Design review of a nanobody against Sm protein F

The target is eukaryotic Sm protein F: MAQLPLNPKPFLNGLTGKPVMIKLKWGMEYKGYLVSVDGYMNMQLANSEEFIDGTFTGNLGEILIRCNNVLYIRGVEDEDDGEDASMNT

The starting nanobody, numbered sequentially along its chain, is: EVKLVESGGGLVQPGGSLRLSCAASGSISTLDYMGWYRQTPGKQRDLVADISSSGSTNYGDSVKGRFTISRDNTKNTVYLQMNSLKPEDTAVYYCYGIDENGVLYWGQGTQVTVSS

Predicted complex (target, then binder):
């Protein structure tokens, strides 16, 4: 079993259906539910929210994020991101 | 924040060798996993190789025996030695890393072209 190390495809598949935060190389961040990941690792988000420099800038609904623009992606906790969101307080 | 910076790509003749490097900056923590994907134009991304912080390696079938992944944990740097290169290895090679908090990072990619 050489599958203990994760590679990005199983990693992203494990986040499907869950809330994620994606930061783009240009600094924009998107929070939403990961609906699907294609074979080019482009990601479809639902109920997405845009943040620029940590500031909420709008709800975008359903969006497609091209993998080549992504700086990082992480899951957020099921209990409403696991920590208080600084943007609301 | 962690950023991944690739280097070492270029143009090489079939049968040649290249060594890619990818360094993580902005973090002193050892990444749990580091590795390489590649993307050939018009095709999906393929796993090339990855390596855990303990040194466990995994390779894609098409590169086994020709490529060797290694890492330097003190520098958070991963290396890919590519030998016996073939035209089918032509692709953009993307470094990735996964940290202890489950964050996946992507590099910007480095072009490798194998052509006579």
């Amino acid at each position: 079993m050489a599958q203990l190390p994760l590679n990005p495809k199983p990693f992203l598949n494990g986040l499907t259906g869950k809330p994620v935060m994606i930061k783009l190389k240009w600094g924009m961040e998107y929070k939403g539910y990961l609906v699907s990941v294609d074979g080019y690792m482009n990601m479809q988000l639902a109920n997405s929210e845009e943040f620029i420099d940590g500031t909420f800038t709008g709800n975008l609904g359903e969006i497609l994020i091209r993998c080549n623009n992504v700086l990082y992606i992480r899951g957020v906790e099921d209990e409403d991101d696991g920590e208080d969101a600084s943007m609301n307080t | 924040e962690v950023k991944l910076v690739e280097s070492g790509g270029g143009l090489v003749q079939p049968g040649g060798s290249l060594r890619l490097s990818c360094a993580a900056s902005g973090s002193i923590s050892t990444l749990d996993y580091m590795g390489w994907y590649r993307q050939t134009p018009g095709k999906q991304r393929d796993l090339v190789a990855d390596i855990s912080s303990s040194g466990s390696t995994n390779y894609g079938d098409s590169v086994k025996g020709r490529f060797t992944i290694s890492r330097d944990n003190t520098k958070n740097t991963v290396y890919l030695q590519m030998n016996s290169l073939k035209p089918e290895d032509t692709a953009v090679y993307y470094c990735y890393g996964i940290d202890e908090n489950g964050v996946l990072y992507w590099g910007q990619g480095t072009q490798v072209t194998v052509s006579s």

All structures and binding outcomes described here are computed predictions, not measurements.

Trial 1 makes N58->A in the nanobody's CDR2, where the asparagine has no stable contact with the target. The predicted effect is negative. The alanine makes none either, and although some packing shifts elsewhere, including the loss of binder W106 against target P8, the contacts offer no direct explanation.

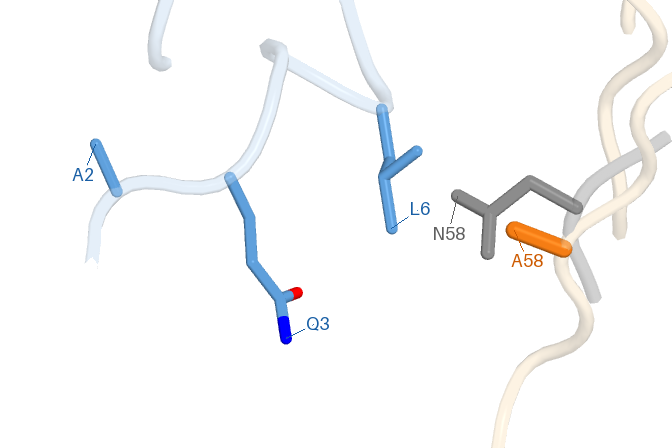
N58->A with target A2, Q3 and L6, showing the old side chain in gray, the new one in orange and target residues in blue. Each close-up shows one of several predicted models, with close polar atoms joined by dashes; the text goes by what most predictions agree on, which may be fewer bonds.

Trial 2 combines Y33->A in CDR1 with Y96->L and Y105->E in CDR3. These tyrosines lie against target P5, target N7 and P8, and target Y72, respectively. Predicted affinity is lower. A33 only grazes target L6, L96 keeps target P8, and E105 still meets target Y72, while binder E1 loses its salt bridge to target K23. Removing so much aromatic surface may be the cost, though no single mutation can be blamed.

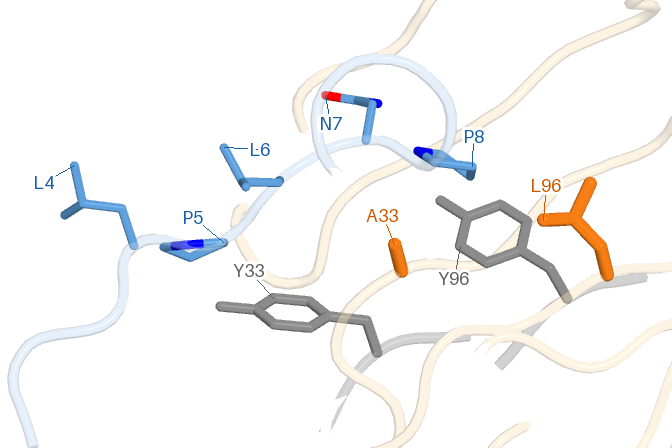
Y33->A and Y96->L beside target residues L4 through P8.

Trial 3 makes V103->L in CDR3, where the valine rests against target Y72 and R74. The variant is predicted to bind much worse. No reliable bound arrangement emerges. Valine favors an extended backbone, so it may help its neighbor L104 pair with the target strand.

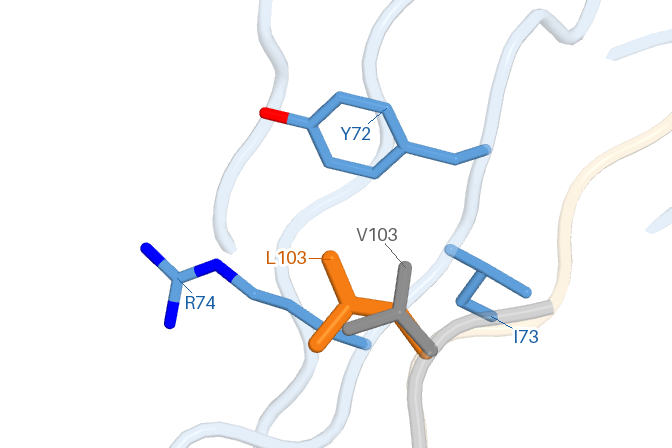
V103->L with target Y72, I73 and R74.

Trial 4 pairs I98->E with L104->I in CDR3. I98 contacts target L6 and F11, while L104 nestles among target P8, F11, L12 and I73 and forms a backbone hydrogen bond with that isoleucine. The predicted effect is strongly negative, and the complex cannot be modelled with confidence. A carboxylate beside nonpolar side chains, a differently branched residue at 104, or both could be responsible.

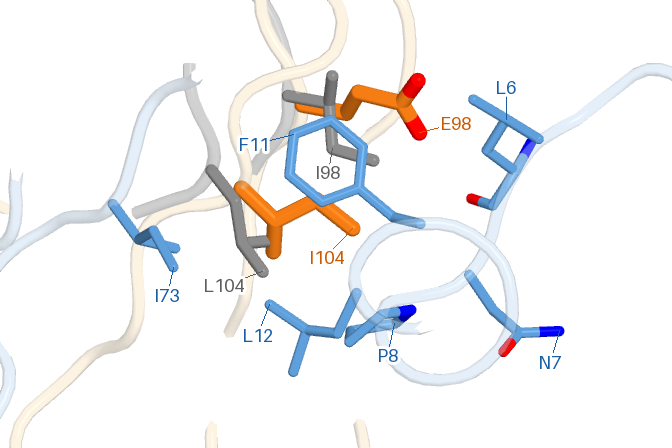
L104->I and I98->E laid onto the baseline pose, near target L6, P8, F11, L12 and I73.

Trial 5 tries I98->L, at the contact with target L6 and F11, and Y105->F, at the contact with target Y72. Predicted affinity is lower. F105 stays on target Y72, but L98 keeps only target F11, and binder Y37 loses its hydrogen bond to target N7. Reduced coverage of target L6 is a plausible cause, though the missing hydroxyl at 105 could also matter.

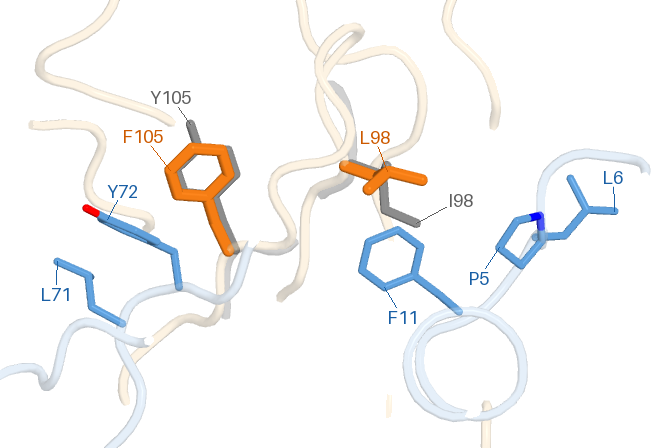
I98->L and Y105->F with target L6, F11 and Y72.

Trial 6 makes Y33->Q alone, replacing the CDR1 ring that leans on target P5. This design is predicted to bind much better and becomes the baseline. Q33 lies against target L6, and the backbone of binder G42 gains a hydrogen bond to target Y40, while the bonds from binder Y37 and R45 to target N7 and G39 disappear. The slimmer, flexible glutamine may let the target's N-terminal loop settle more comfortably.

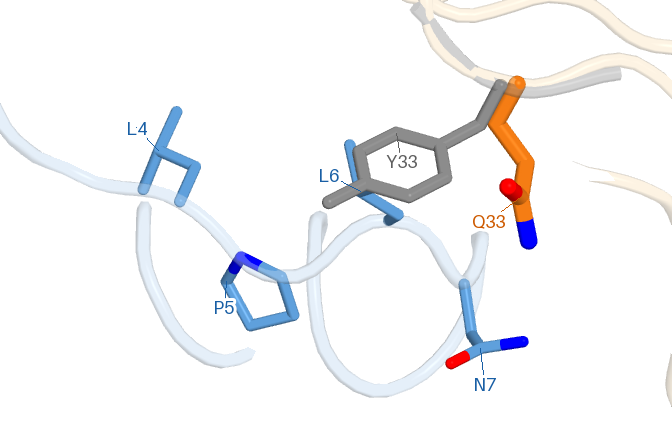
Y33->Q beside target L4, P5, L6 and N7.

Trial 7 introduces E100->V, G102->I and L104->M in CDR3. E100 has no lasting contact, G102 only brushes the target around L4 and F11, and L104 sits among target P8, F11, L12 and I73. Predicted affinity is much lower. V100 stays unengaged and I102 reaches target F11. M104 keeps the backbone bond but loses packing against target L12 and I73, suggesting that an unbranched chain fills this hydrophobic site less well.

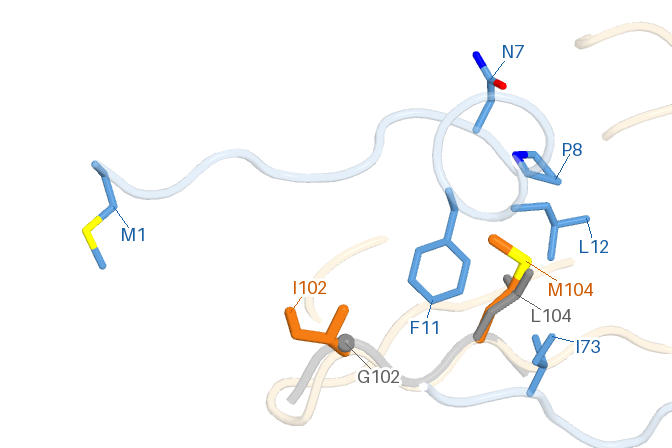
L104->M and G102->I with target P8, F11, L12 and I73.

Trial 8 couples Y96->M with L104->I. In the baseline, Y96 touches target P8 and hydrogen-bonds to the backbone of target L6, while L104 occupies its hydrophobic site. The variant is predicted to bind much worse, with no dependable placement on the target. Methionine lacks the tyrosine's hydroxyl, and L104->I recurs from trial 4, which makes it a suspect without isolating it.

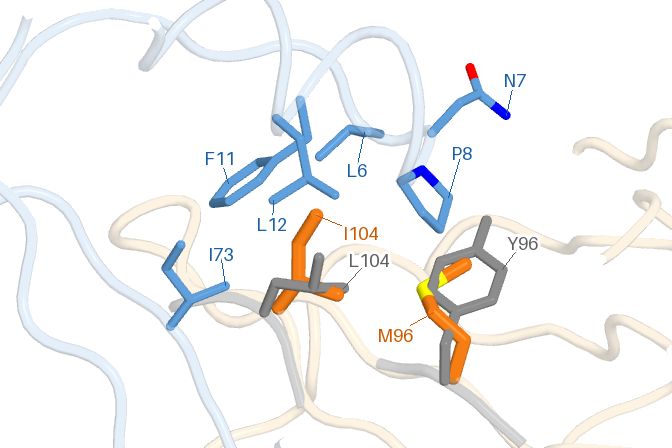
L104->I and Y96->M laid onto the baseline pose, near target L6, P8, F11, L12 and I73.

Trial 9 makes Y96->N and Y105->N, replacing the rings that meet target L6 and P8 and target Y72, respectively. The predicted effect is strongly negative. The resulting model is too uncertain to assign contacts. Asparagine is probably too short and polar to stand in for tyrosine at one or both sites.

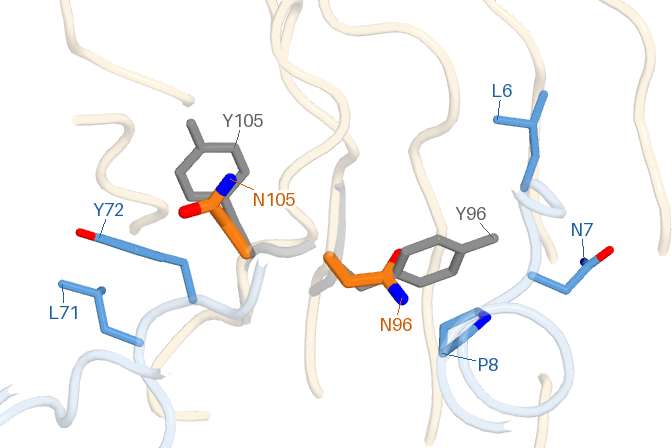
Y96->N and Y105->N laid onto the baseline pose, near target L6, P8 and Y72.

Trial 10 combines the reversion Q33->Y with G102->R. Q33 contacts target L6, and G102 skims target M1, L4, F11, I73 and R74. Predicted affinity is lower. Y33 also reaches target L6, and the hydrogen bonds lost in trial 6 return, but R102 makes only glancing contacts. The result fits the earlier preference for glutamine, and a positive charge near target R74 may add a penalty.

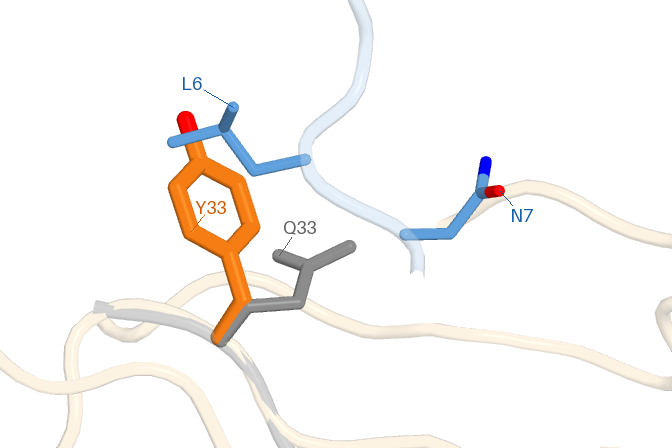
Q33->Y beside target L6 and N7.

Trial 11 makes D32->L in CDR1 and G102->Y in CDR3. D32 barely reaches target L6, and G102 has no side chain to offer nearby target L4 and F11. The predicted effect is positive, and both mutations enter the baseline. L32 now presses against target L6, while Y102 spreads across target Q3, L4, L6 and F11. Covering this largely nonpolar surface likely explains the gain, although the two contributions cannot be separated.

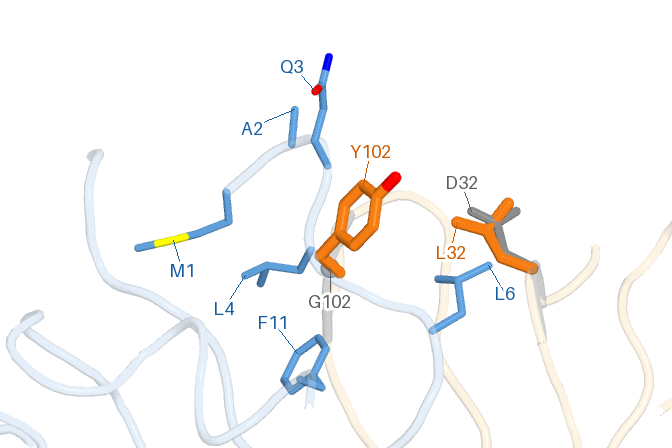
G102->Y and D32->L with target Q3, L4, L6 and F11.

Trial 12 tests Y96->A and Y102->R. Y96 engages target P8 and the backbone of target L6, and Y102 covers target Q3, L4, L6 and F11. The design is predicted to bind worse. A96 scarcely reaches target P8, and R102 merely brushes target F11, I73 and R74. Both positions give up aromatic packing, which is the likely cost.

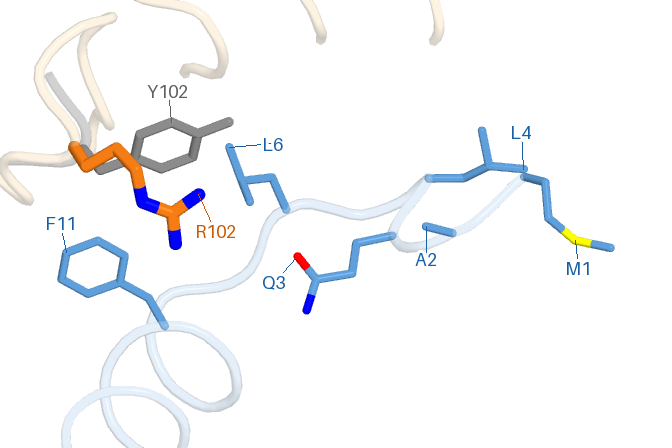
Y102->R with target Q3, L4, L6 and F11.

Trial 13 makes Y102->M, at the same patch around target L4 and F11, and V103->Y, where valine contacts target Y72 and R74. Predicted affinity is essentially unchanged, so the baseline stays. M102 keeps target L4 and F11, while Y103 retains the valine's partners and adds a hydrogen bond to target R74. A loss and a gain may cancel. Since tyrosine is accommodated, neither size nor loss of valine's branching alone explains trial 3.

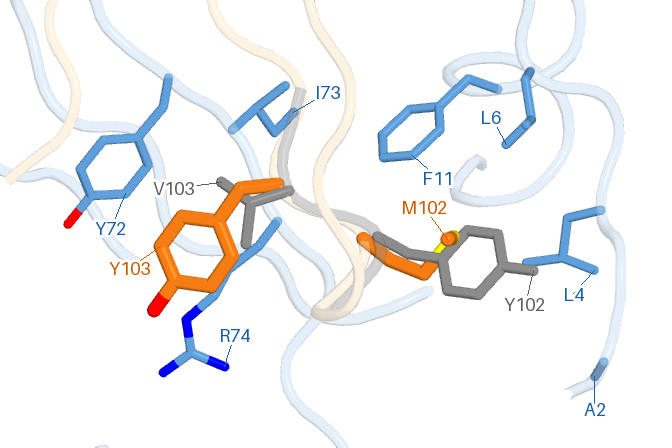
Y102->M and V103->Y with target L4, L6, F11, Y72 and R74.

Trial 14 brings together L32->F, Q33->E and Y102->A. All three existing residues touch target L6, and Y102 also covers target Q3, L4 and F11. Predicted affinity is much lower. F32 shifts to target L4, E33 remains on target L6, and A102 makes only faint contacts. Losing the ring at 102 and placing a charge against a leucine could each contribute.

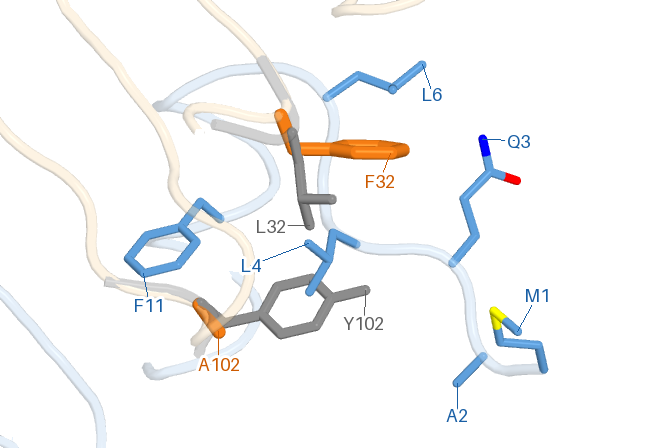
Y102->A and L32->F with target Q3, L4, L6 and F11.

Trial 15 makes L31->F in CDR1 with S53->K and S54->G in CDR2, all at positions without persistent target contact. The predicted effect is neutral, and the baseline is kept. The new residues also stay off the target, which probably explains the indifference, although binder Y96 loses its hydrogen bond to target L6.

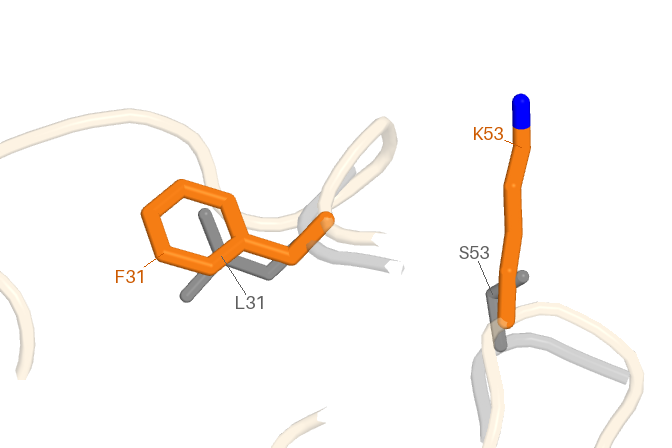
L31->F and S53->K, with no target residue close enough to draw.

Trial 16 again makes L31->F, now with D99->T and E100->S in CDR3. None of the replaced residues holds a steady contact with the target. Predicted affinity is higher, and all three mutations join the baseline. The replacements do not engage the target either, though binder I98 gains contact with target N7. The contacts explain little here; removing adjacent negative charges might alter the shape or electrostatics of CDR3.

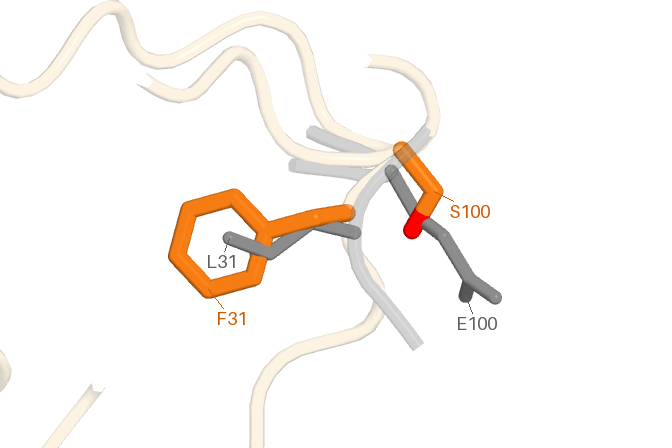
E100->S and L31->F, with no target residue close enough to draw.

Trial 17 pairs L32->W, at the contact with target L6, and L104->D, in the site lined by target P8, F11, L12 and I73. The variant is predicted to bind much worse and yields no trustworthy complex. Burying a charge among nonpolar residues is the likeliest problem, though the bulky tryptophan may also interfere.

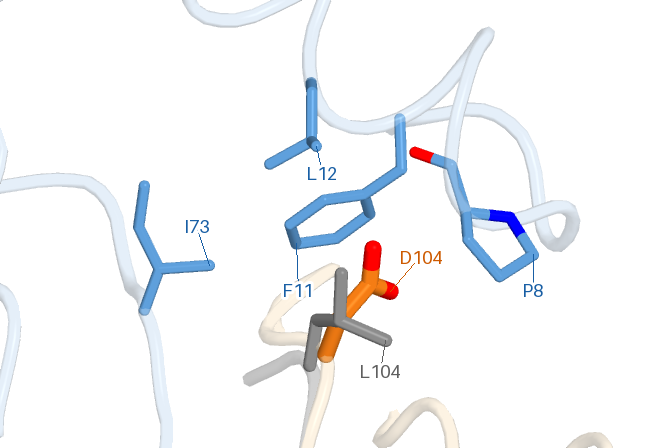
L104->D laid onto the baseline pose, among target P8, F11, L12 and I73.

The best design overall comes from trial 16 and carries L31->F, D32->L, Y33->Q, D99->T, E100->S and G102->Y. It is predicted to bind much better than the starting nanobody, with a confidently modelled interface.

Its sequence is: EVKLVESGGGLVQPGGSLRLSCAASGSISTFLQMGWYRQTPGKQRDLVADISSSGSTNYGDSVKGRFTISRDNTKNTVYLQMNSLKPEDTAVYYCYGITSNYVLYWGQGTQVTVSS

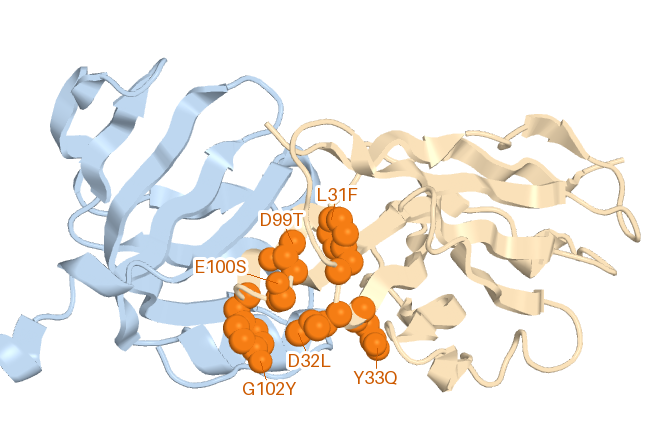
The final complex, with the target in pale blue, the binder in pale orange and side chains that differ from the start as orange spheres.

The predictions favor a binder that pairs with the target's strand, through backbone bonds from binder L104 and W106 to target I73 and L71, and covers the hydrophobic surface at target P8, F11 and L12. Leucine appears to suit position 104: every variant carrying isoleucine, methionine or aspartate there has much lower predicted affinity, though always alongside other mutations. Framework contacts surround this core, including binder E1 with target K23 and binder Y37 and R45 with target M41, but no mutation tests them.

The predictions also favor enclosing target L6 with glutamine at binder position 33, leucine at 32, isoleucine at 98 and tyrosine at 102. Only the glutamine's benefit is isolated. They support keeping tyrosines at 96 and 105 and valine at 103, although tyrosine at 103 is tolerated together with methionine at 102. Neutral polar residues at 99 and 100 may help indirectly. The changes to avoid, as modelled, are leucine at 103, small replacements for the interface tyrosines, and charged side chains at 98, 102 or 104, where the target presents a mostly nonpolar face.